Design review of a minibinder against a Methanomethylovorans 4VR protein

An arginine projects from a helix of the target, offering a binder both a positive charge and a long aliphatic stem. Beside it lie a patch of leucines and a loop with exposed backbone. The target is a 4-vinyl reductase (4VR) domain-containing protein from Methanomethylovorans, possibly a single domain of it.

Target sequence: MVRDLYMFSRGDEKALVVWFSITYQTDIGAEANINSTFNEMGVKLKFAYLDNTEPDGKGKYVLFTEIKEENQIDAINKKLNSIQGVTEIDSGVSRNRMIQTIDFPLNFLGERAVIARSKTFVNILKIIRENVIQPDGLLLLSGLKGGRGAAKYVMSIIKVDKSNFMDILRELFLASGWGKLEMDFDRFTCNGKVIVRDSFIADAYGSSDLPVCGYMSGFIAGYMTEIMGYTFQVREVSCKSTGNTVCEHIVSPVPDDVKLEHIMKEEMR

The starting minibinder, 78 residues long: MRKSFTDEEMDRSDSKIITLYLFENLPPEYLAVLKEALRINGGYLSEDQLADLIATGEIEVTDKDGNIVRLTPEKVKQ

Predicted structure:
Amino acid sequence: MVRDLYMFSRGDEKALVVWFSITYQTDIGAEANINSTFNEMGVKLKFAYLDNTEPDGKGKYVLFTEIKEENQIDAINKKLNSIQGVTEIDSGVSRNRMIQTIDFPLNFLGERAVIARSKTFVNILKIIRENVIQPDGLLLLSGLKGGRGAAKYVMSIIKVDKSNFMDILRELFLASGWGKLEMDFDRFTCNGKVIVRDSFIADAYGSSDLPVCGYMSGFIAGYMTEIMGYTFQVREVSCKSTGNTVCEHIVSPVPDDVKLEHIMKEEMR
Amino acid sequence: MRKSFTDEEMDRSDSKIITLYLFENLPPEYLAVLKEALRINGGYLSEDQLADLIATGEIEVTDKDGNIVRLTPEKVKQ
């Protein structure tokens, strides 16, 4: 099922879209009483999120509702204020029926995040391809920085080890909407294979003579290198844009003894 | 898992990944620039240096004496 980040309520056009932002004390049942209050008053809930993730005992409940008349808002707010544990209520009418407009800005993986449609991103990639000598090198570089950043953040929050690093990468791709990633990695050879289904880059790019998901190759390389403390390279060897079912990336180790410096001794015009 | 990278180790690791990619994928005239840049710069190029090469086909490097040298396909081909 598609997770839609709805921008508009598509319900009864005669109803007002009204949002409520409610702060409450956790662990005393306030959120259940908030839900009961809306239900008892016949208020139709269209979209909501509840966030109890902070350990400070404060919860946040944001709801977008349909209400028949604007004068009902004061009555609703009064009932909500009477709930034990509710500490703050704010509300307003969304005159253009837009939702998800409360709480700004967005954060993802510890940094400010933005939402863009995949075609917007891919159009930037297409322009880059027209204007640089080796565009896939630039995508690789950009991906490396992203993958290292993500790995650093995850390692700062949880322990990452041999039992979970592949699942974490899969979950990062799912949570970000990038694709459905599966990884197979041989701990003895340090070689691996990554399959990405429904790559947002390949899907938005369309047909191409060459693989187009170099940014993802770079991201995987940066993630693996940071997690493992050992250098990995990643190459896309099969791409949905070139007519395949999925995108396939090959992960291989770069031994410490790779001698970039020998070029200095051997190469003259 | 191994150790966390120092900043210097991270820079060398990233540079190595990009450099190896470029060895496999640059056209010959730009590959020659990469090889000469590595030779002059002591076997290592920063991400900023590599990004310039990727974008423009030219690169500035610092030799062992501290002199800045700008390499182009024309100069290296000579």

Nothing here is measured, as all structures and outcomes are computed predictions.

The arginine is R148. The binder's first helix runs past it and across target L140, L141 and L144. Its second helix reaches target I133 and M264, and its third meets the target loop at I133 and Q134. Each mutant is made from the best design so far, called the template, and is compared with it. All mutations are in the binder.

R39K, in the second helix, is predicted to be tolerated. The arginine lies against target M264, while the shorter lysine only grazes M264 and M268. Neither forms a salt bridge with the target, which suggests that this contact contributes little. The starting design remains the template.

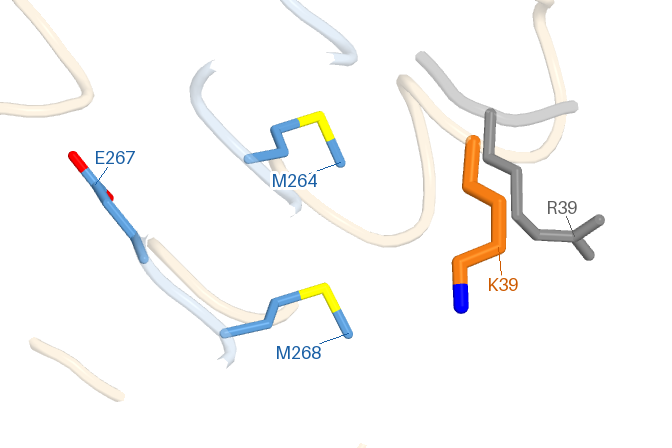
R39K near target M264, E267 and M268, with the old side chain in gray, the new one in orange and target residues in blue. Dashes in these pictures mark polar contacts in a single prediction; some don't hold up in repeat predictions, and the text doesn't count them.

With T19W, in the first helix, computed binding goes down. The threonine rests on target L260, and the model finds no reliable placement for the tryptophan mutant. A bulky indole may not fit where a small side chain already meets the target, though there are no new contacts to confirm this. T19 stays.

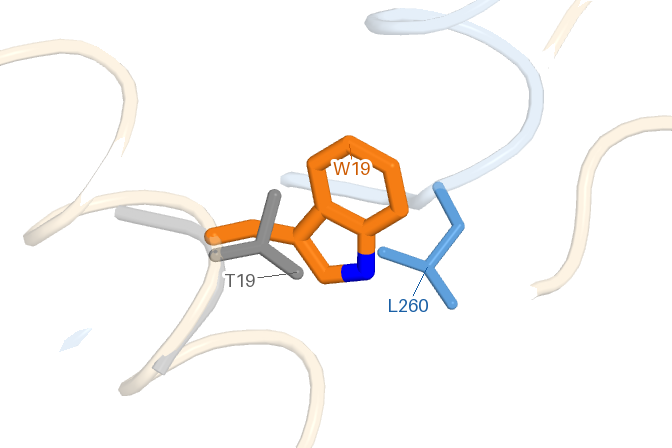
T19W beside target L260.

E47Q, in the third helix, is predicted to be harmless. The glutamate touches target L141 and forms a salt bridge with K145. Glutamine keeps the leucine contact and hydrogen bonds to the lysine, so the negative charge appears dispensable. The template is unchanged.

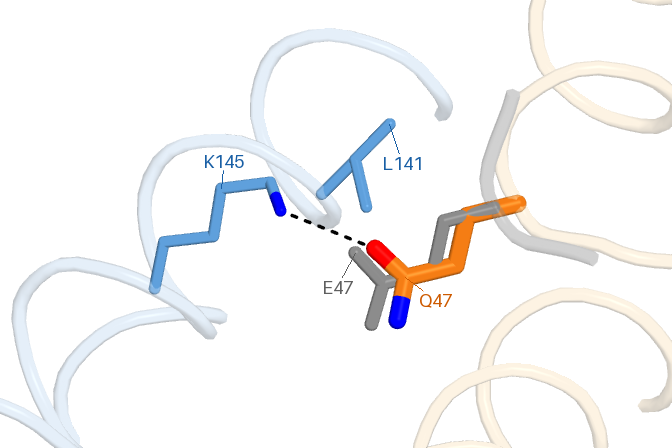
E47Q with target L141 and K145.

L38M, in the second helix, leaves computed binding about level. Leucine only brushes target M264, whereas methionine settles against L260. Binder Y44 picks up target I263, but binder T19 loses L260, and binder F5 and D14 lose their packing against target R148. The gains and losses may cancel, and the mutation is not kept.

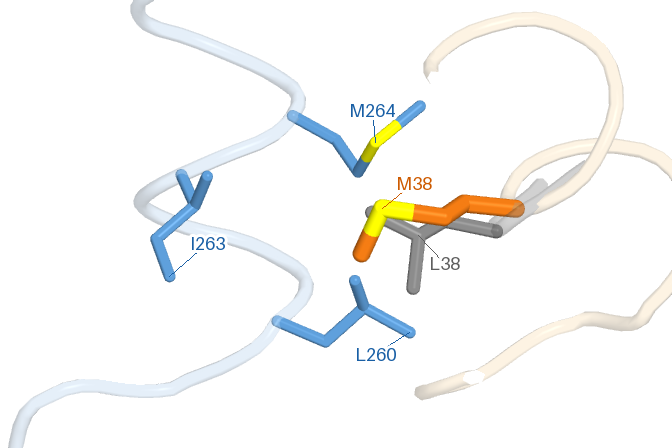
L38M among target L260, I263 and M264.

By the model, the first-helix mutant I17L is about as likely to bind as the template. Both isomers sit against target L144, T231 and F232, and leucine also reaches Q233. Contacts shift near the binder's N-terminus, where D7 gains a salt bridge to target K152 and S13 loses its hydrogen bond to target R148. The site seems to accept either branching pattern, and I17 stays.

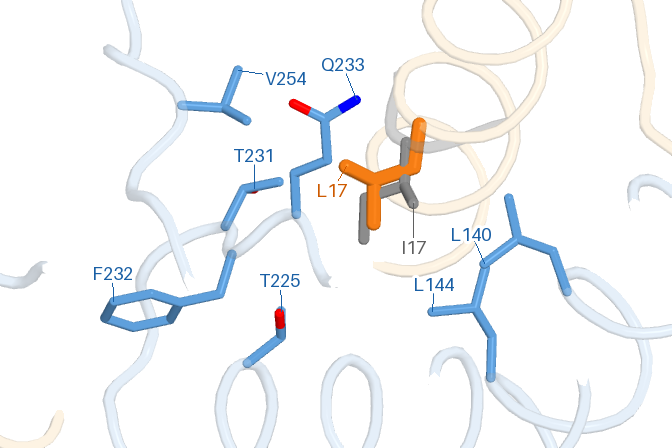
I17L with target residues including L144, T231, F232 and Q233.

The combination D14A, I17G and N25D, all in the first helix, is predicted to be severely damaging. In the template, D14 forms a salt bridge with target R148, I17 occupies the site beside target L144 and F232, and N25 makes a backbone hydrogen bond with target Q134. The mutant cannot be placed with confidence. Glycine removes a hydrophobic side chain and tends to destabilize helices, making I17G a plausible cause, but the effects cannot be separated. None is carried forward.

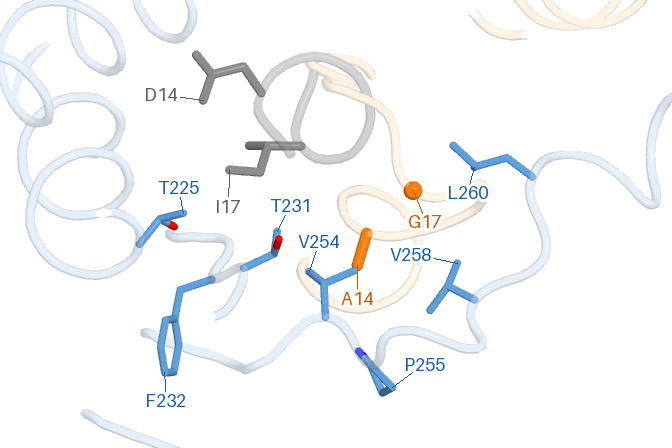
I17G and D14A laid onto the template's pose, with target residues including T225, T231 and F232.

E47T is predicted to be advantageous. Threonine keeps the contact with target L141 and gives up the salt bridge to K145, while binder K16 loses touch with target V254. The contacts alone do not explain the gain. Since glutamine also removes the charge and brings no benefit, threonine's short, branched shape may be what suits this spot beside a leucine. This mutant becomes the template.

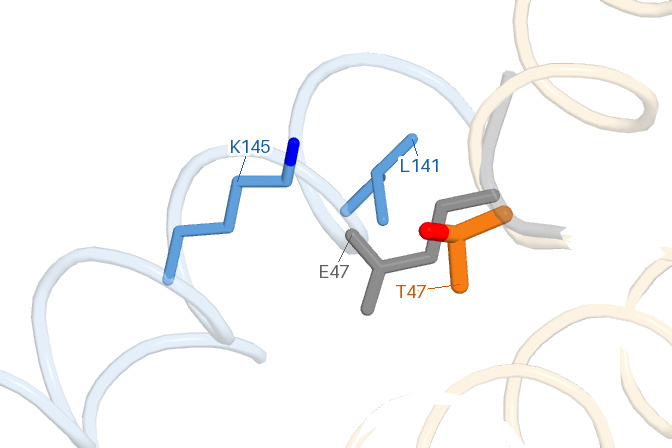
E47T with target L141 and K145.

Computed binding barely moves with Y21L, in the first helix. The tyrosine spreads over target Q134, D136, G137 and L140, and leucine retains only L140. Meanwhile binder I17 also reaches L140, and binder A55 gains a backbone hydrogen bond with target I133. A smaller hydrophobic residue seems sufficient, perhaps helped by these adjustments. The template keeps Y21.

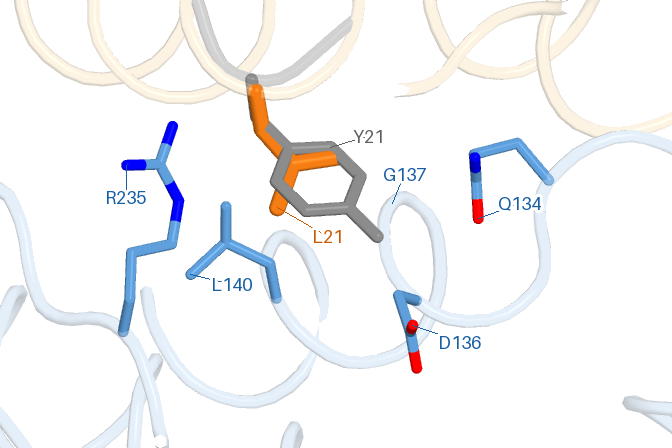
Y21L with target Q134, D136, G137, L140 and R235.

R2T, in the N-terminal loop, is predicted to be tolerated. In the current template, R2 lies against target M155 and I227, hydrogen bonds to the backbone of E226 and I227, and forms a salt bridge with E226. Threonine simply touches target M228, while binder L38 gains target L260 and binder A55 bonds to target I133. The arginine has different partners in the starting design, so it may be too mobile to contribute much. The mutation is not adopted.

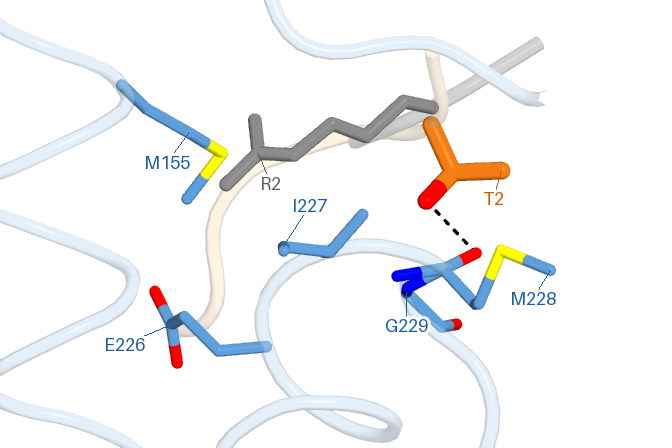
R2T near target M155 and E226 through G229.

With I54M, in the third helix, computed binding goes up sharply. Both residues make backbone-to-backbone hydrogen bonds with target I133 and Q134 and lie against Q134, G137 and L138. Methionine extends further, to target L141. Binder A55 also bonds to the backbone of target I133, and binder K16 regains target V254. The longer, flexible side chain probably fits this hydrophobic surface better. The A55 bond is unlikely to be the whole explanation, since it also appears in neutral mutants. I54M joins E47T in the template.

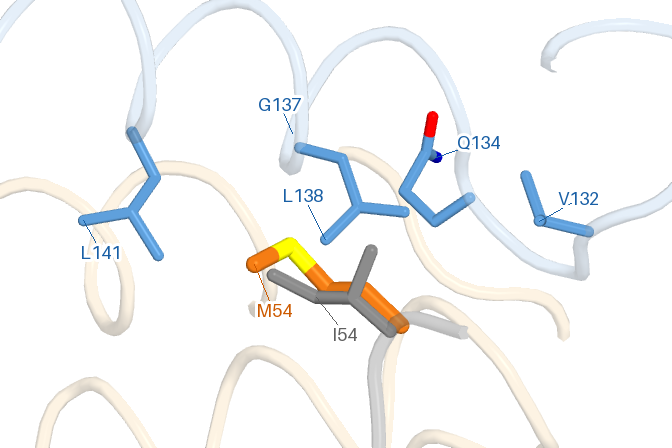
I54M with target V132, Q134, G137, L138 and L141.

Y30T, in the second helix, is predicted to be harmless. Threonine touches target I133 just as tyrosine does, and binder P27 now joins it there. The aromatic ring appears unnecessary for covering that isoleucine, but removing it brings no gain, so the template stands.

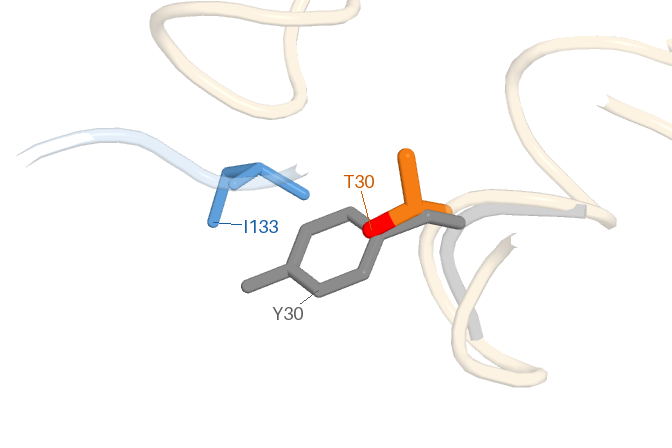
Y30T beside target I133.

A mutant carrying S13H and L20E in the first helix and K35I in the second is less likely to bind, by the model. Histidine keeps the serine's hydrogen bond to target T231 and adds contact with T225, but loses the bond to R148. Glutamate gives up the leucine's packing against target V254 and L260 and only skims Q233 and V258. Isoleucine loses the lysine's hold on target E267. Elsewhere, binder L22 leaves target Q134 and binder F5 gains a backbone hydrogen bond with target K152. Putting a charge on a hydrophobic patch makes L20E a likely culprit, although no mutant isolates it. All three are dropped.

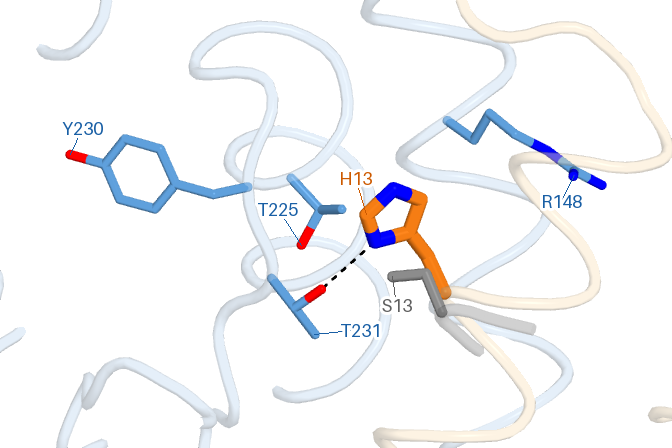
S13H with target R148, T225, Y230 and T231.

L38Q makes little difference to computed binding. In this template the leucine rests on target M264, whereas glutamine makes only a glancing contact with L260. With methionine also tolerated, position 38 looks peripheral to the interface. The leucine stays.

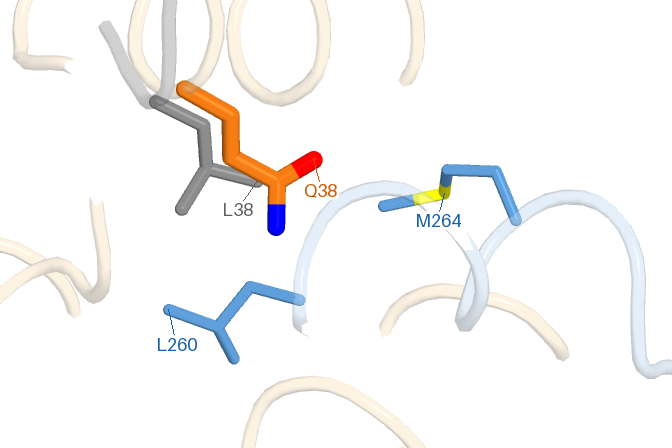
L38Q near target L260 and M264.

Together, S13R and D14F in the first helix and T72D in a loop are predicted to be helpful. R13 keeps the hydrogen bond to target T231 but not the one to R148. F14 loses the aspartate's salt bridge, stays against target L144 and R148, and reaches G222. Position 72 makes no lasting contact in either form. Target R148 now forms a salt bridge with binder D7 and a hydrogen bond with the backbone of binder F5, and binder S4 bonds to target E226. A reasonable reading is that the ring covers the arginine's stem while D7 satisfies its charge, but the credit belongs to the set. All three enter the template.

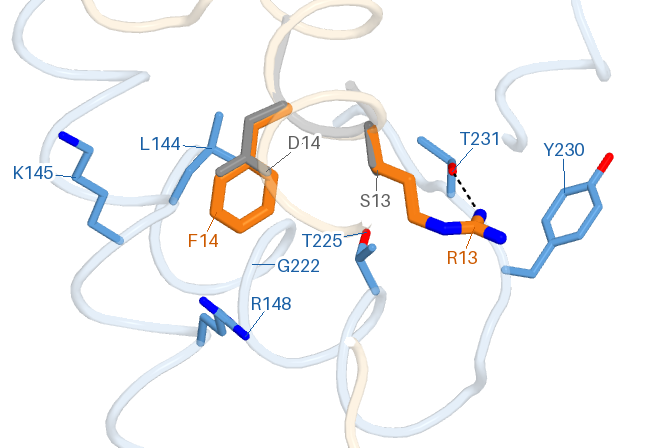
D14F and S13R with target residues including L144, R148, G222 and T231.

S4H, Y21Q and G57F in combination send computed binding steeply down. In the N-terminal loop, histidine keeps the serine's hydrogen bond to target E226 and adds contact with K152 and M155. Q21 retains only target L140 of the tyrosine's partners. Loop residue G57 scarcely meets target I133, whereas phenylalanine presses on I133 and Q134. Binder L22, N25 and A55 all lose their contacts with that target loop. Leucine at position 21 sheds the same contacts harmlessly, so glutamine's polarity or crowding by F57 may be responsible, and a role for S4H cannot be excluded. The template is retained.

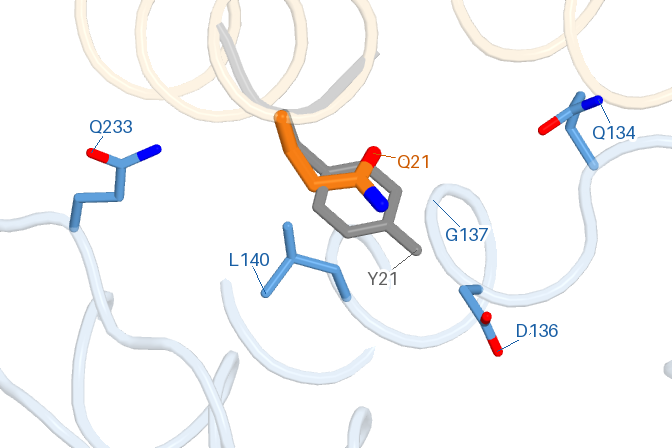
Y21Q with target Q134, D136, G137, L140 and Q233.

The best design overall carries S13R, D14F, E47T, I54M and T72D. By the model, it is far more likely to bind than the starting design, and its interface is predicted with confidence.

Final sequence: MRKSFTDEEMDRRFSKIITLYLFENLPPEYLAVLKEALRINGGYLSTDQLADLMATGEIEVTDKDGNIVRLDPEKVKQ

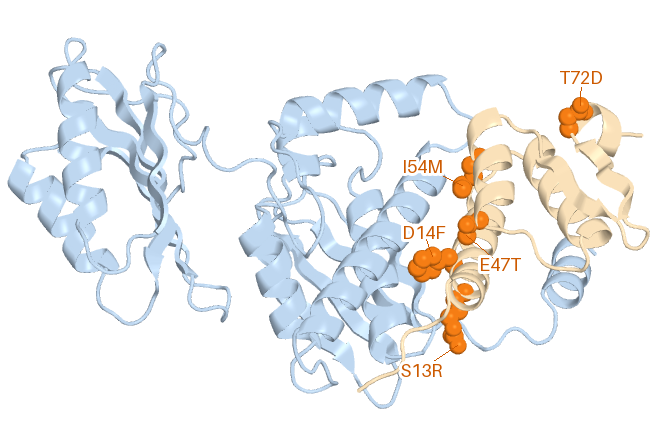
The final complex, with the target in pale blue, the binder in pale orange and the side chains that differ from the start as orange spheres.

The predictions favor a first helix with a hydrophobic face, in which binder I17, I18 and Y21 cover the target surface around L140 and L144, and binder T19 and L20 meet target L260. Leucine serves about as well at 17 or 21. Around target R148, the favored arrangement, supported only as a group, has an aromatic residue at binder position 14, a hydrogen bond from 13 to target T231, and an acid at 7. In the third helix, the best-supported choices are threonine at 47, with no need for a salt bridge to target K145, and methionine at 54, with the backbone of 54 and 55 paired to the target loop at I133 and Q134.

Binder positions 2, 30, 38 and 39 accept the substitutions tried. The predictions argue against tryptophan at 19 and, on the weaker evidence of combined mutations, against glycine at 17, an acid at 20, and a polar residue at 21 together with a bulky one at 57.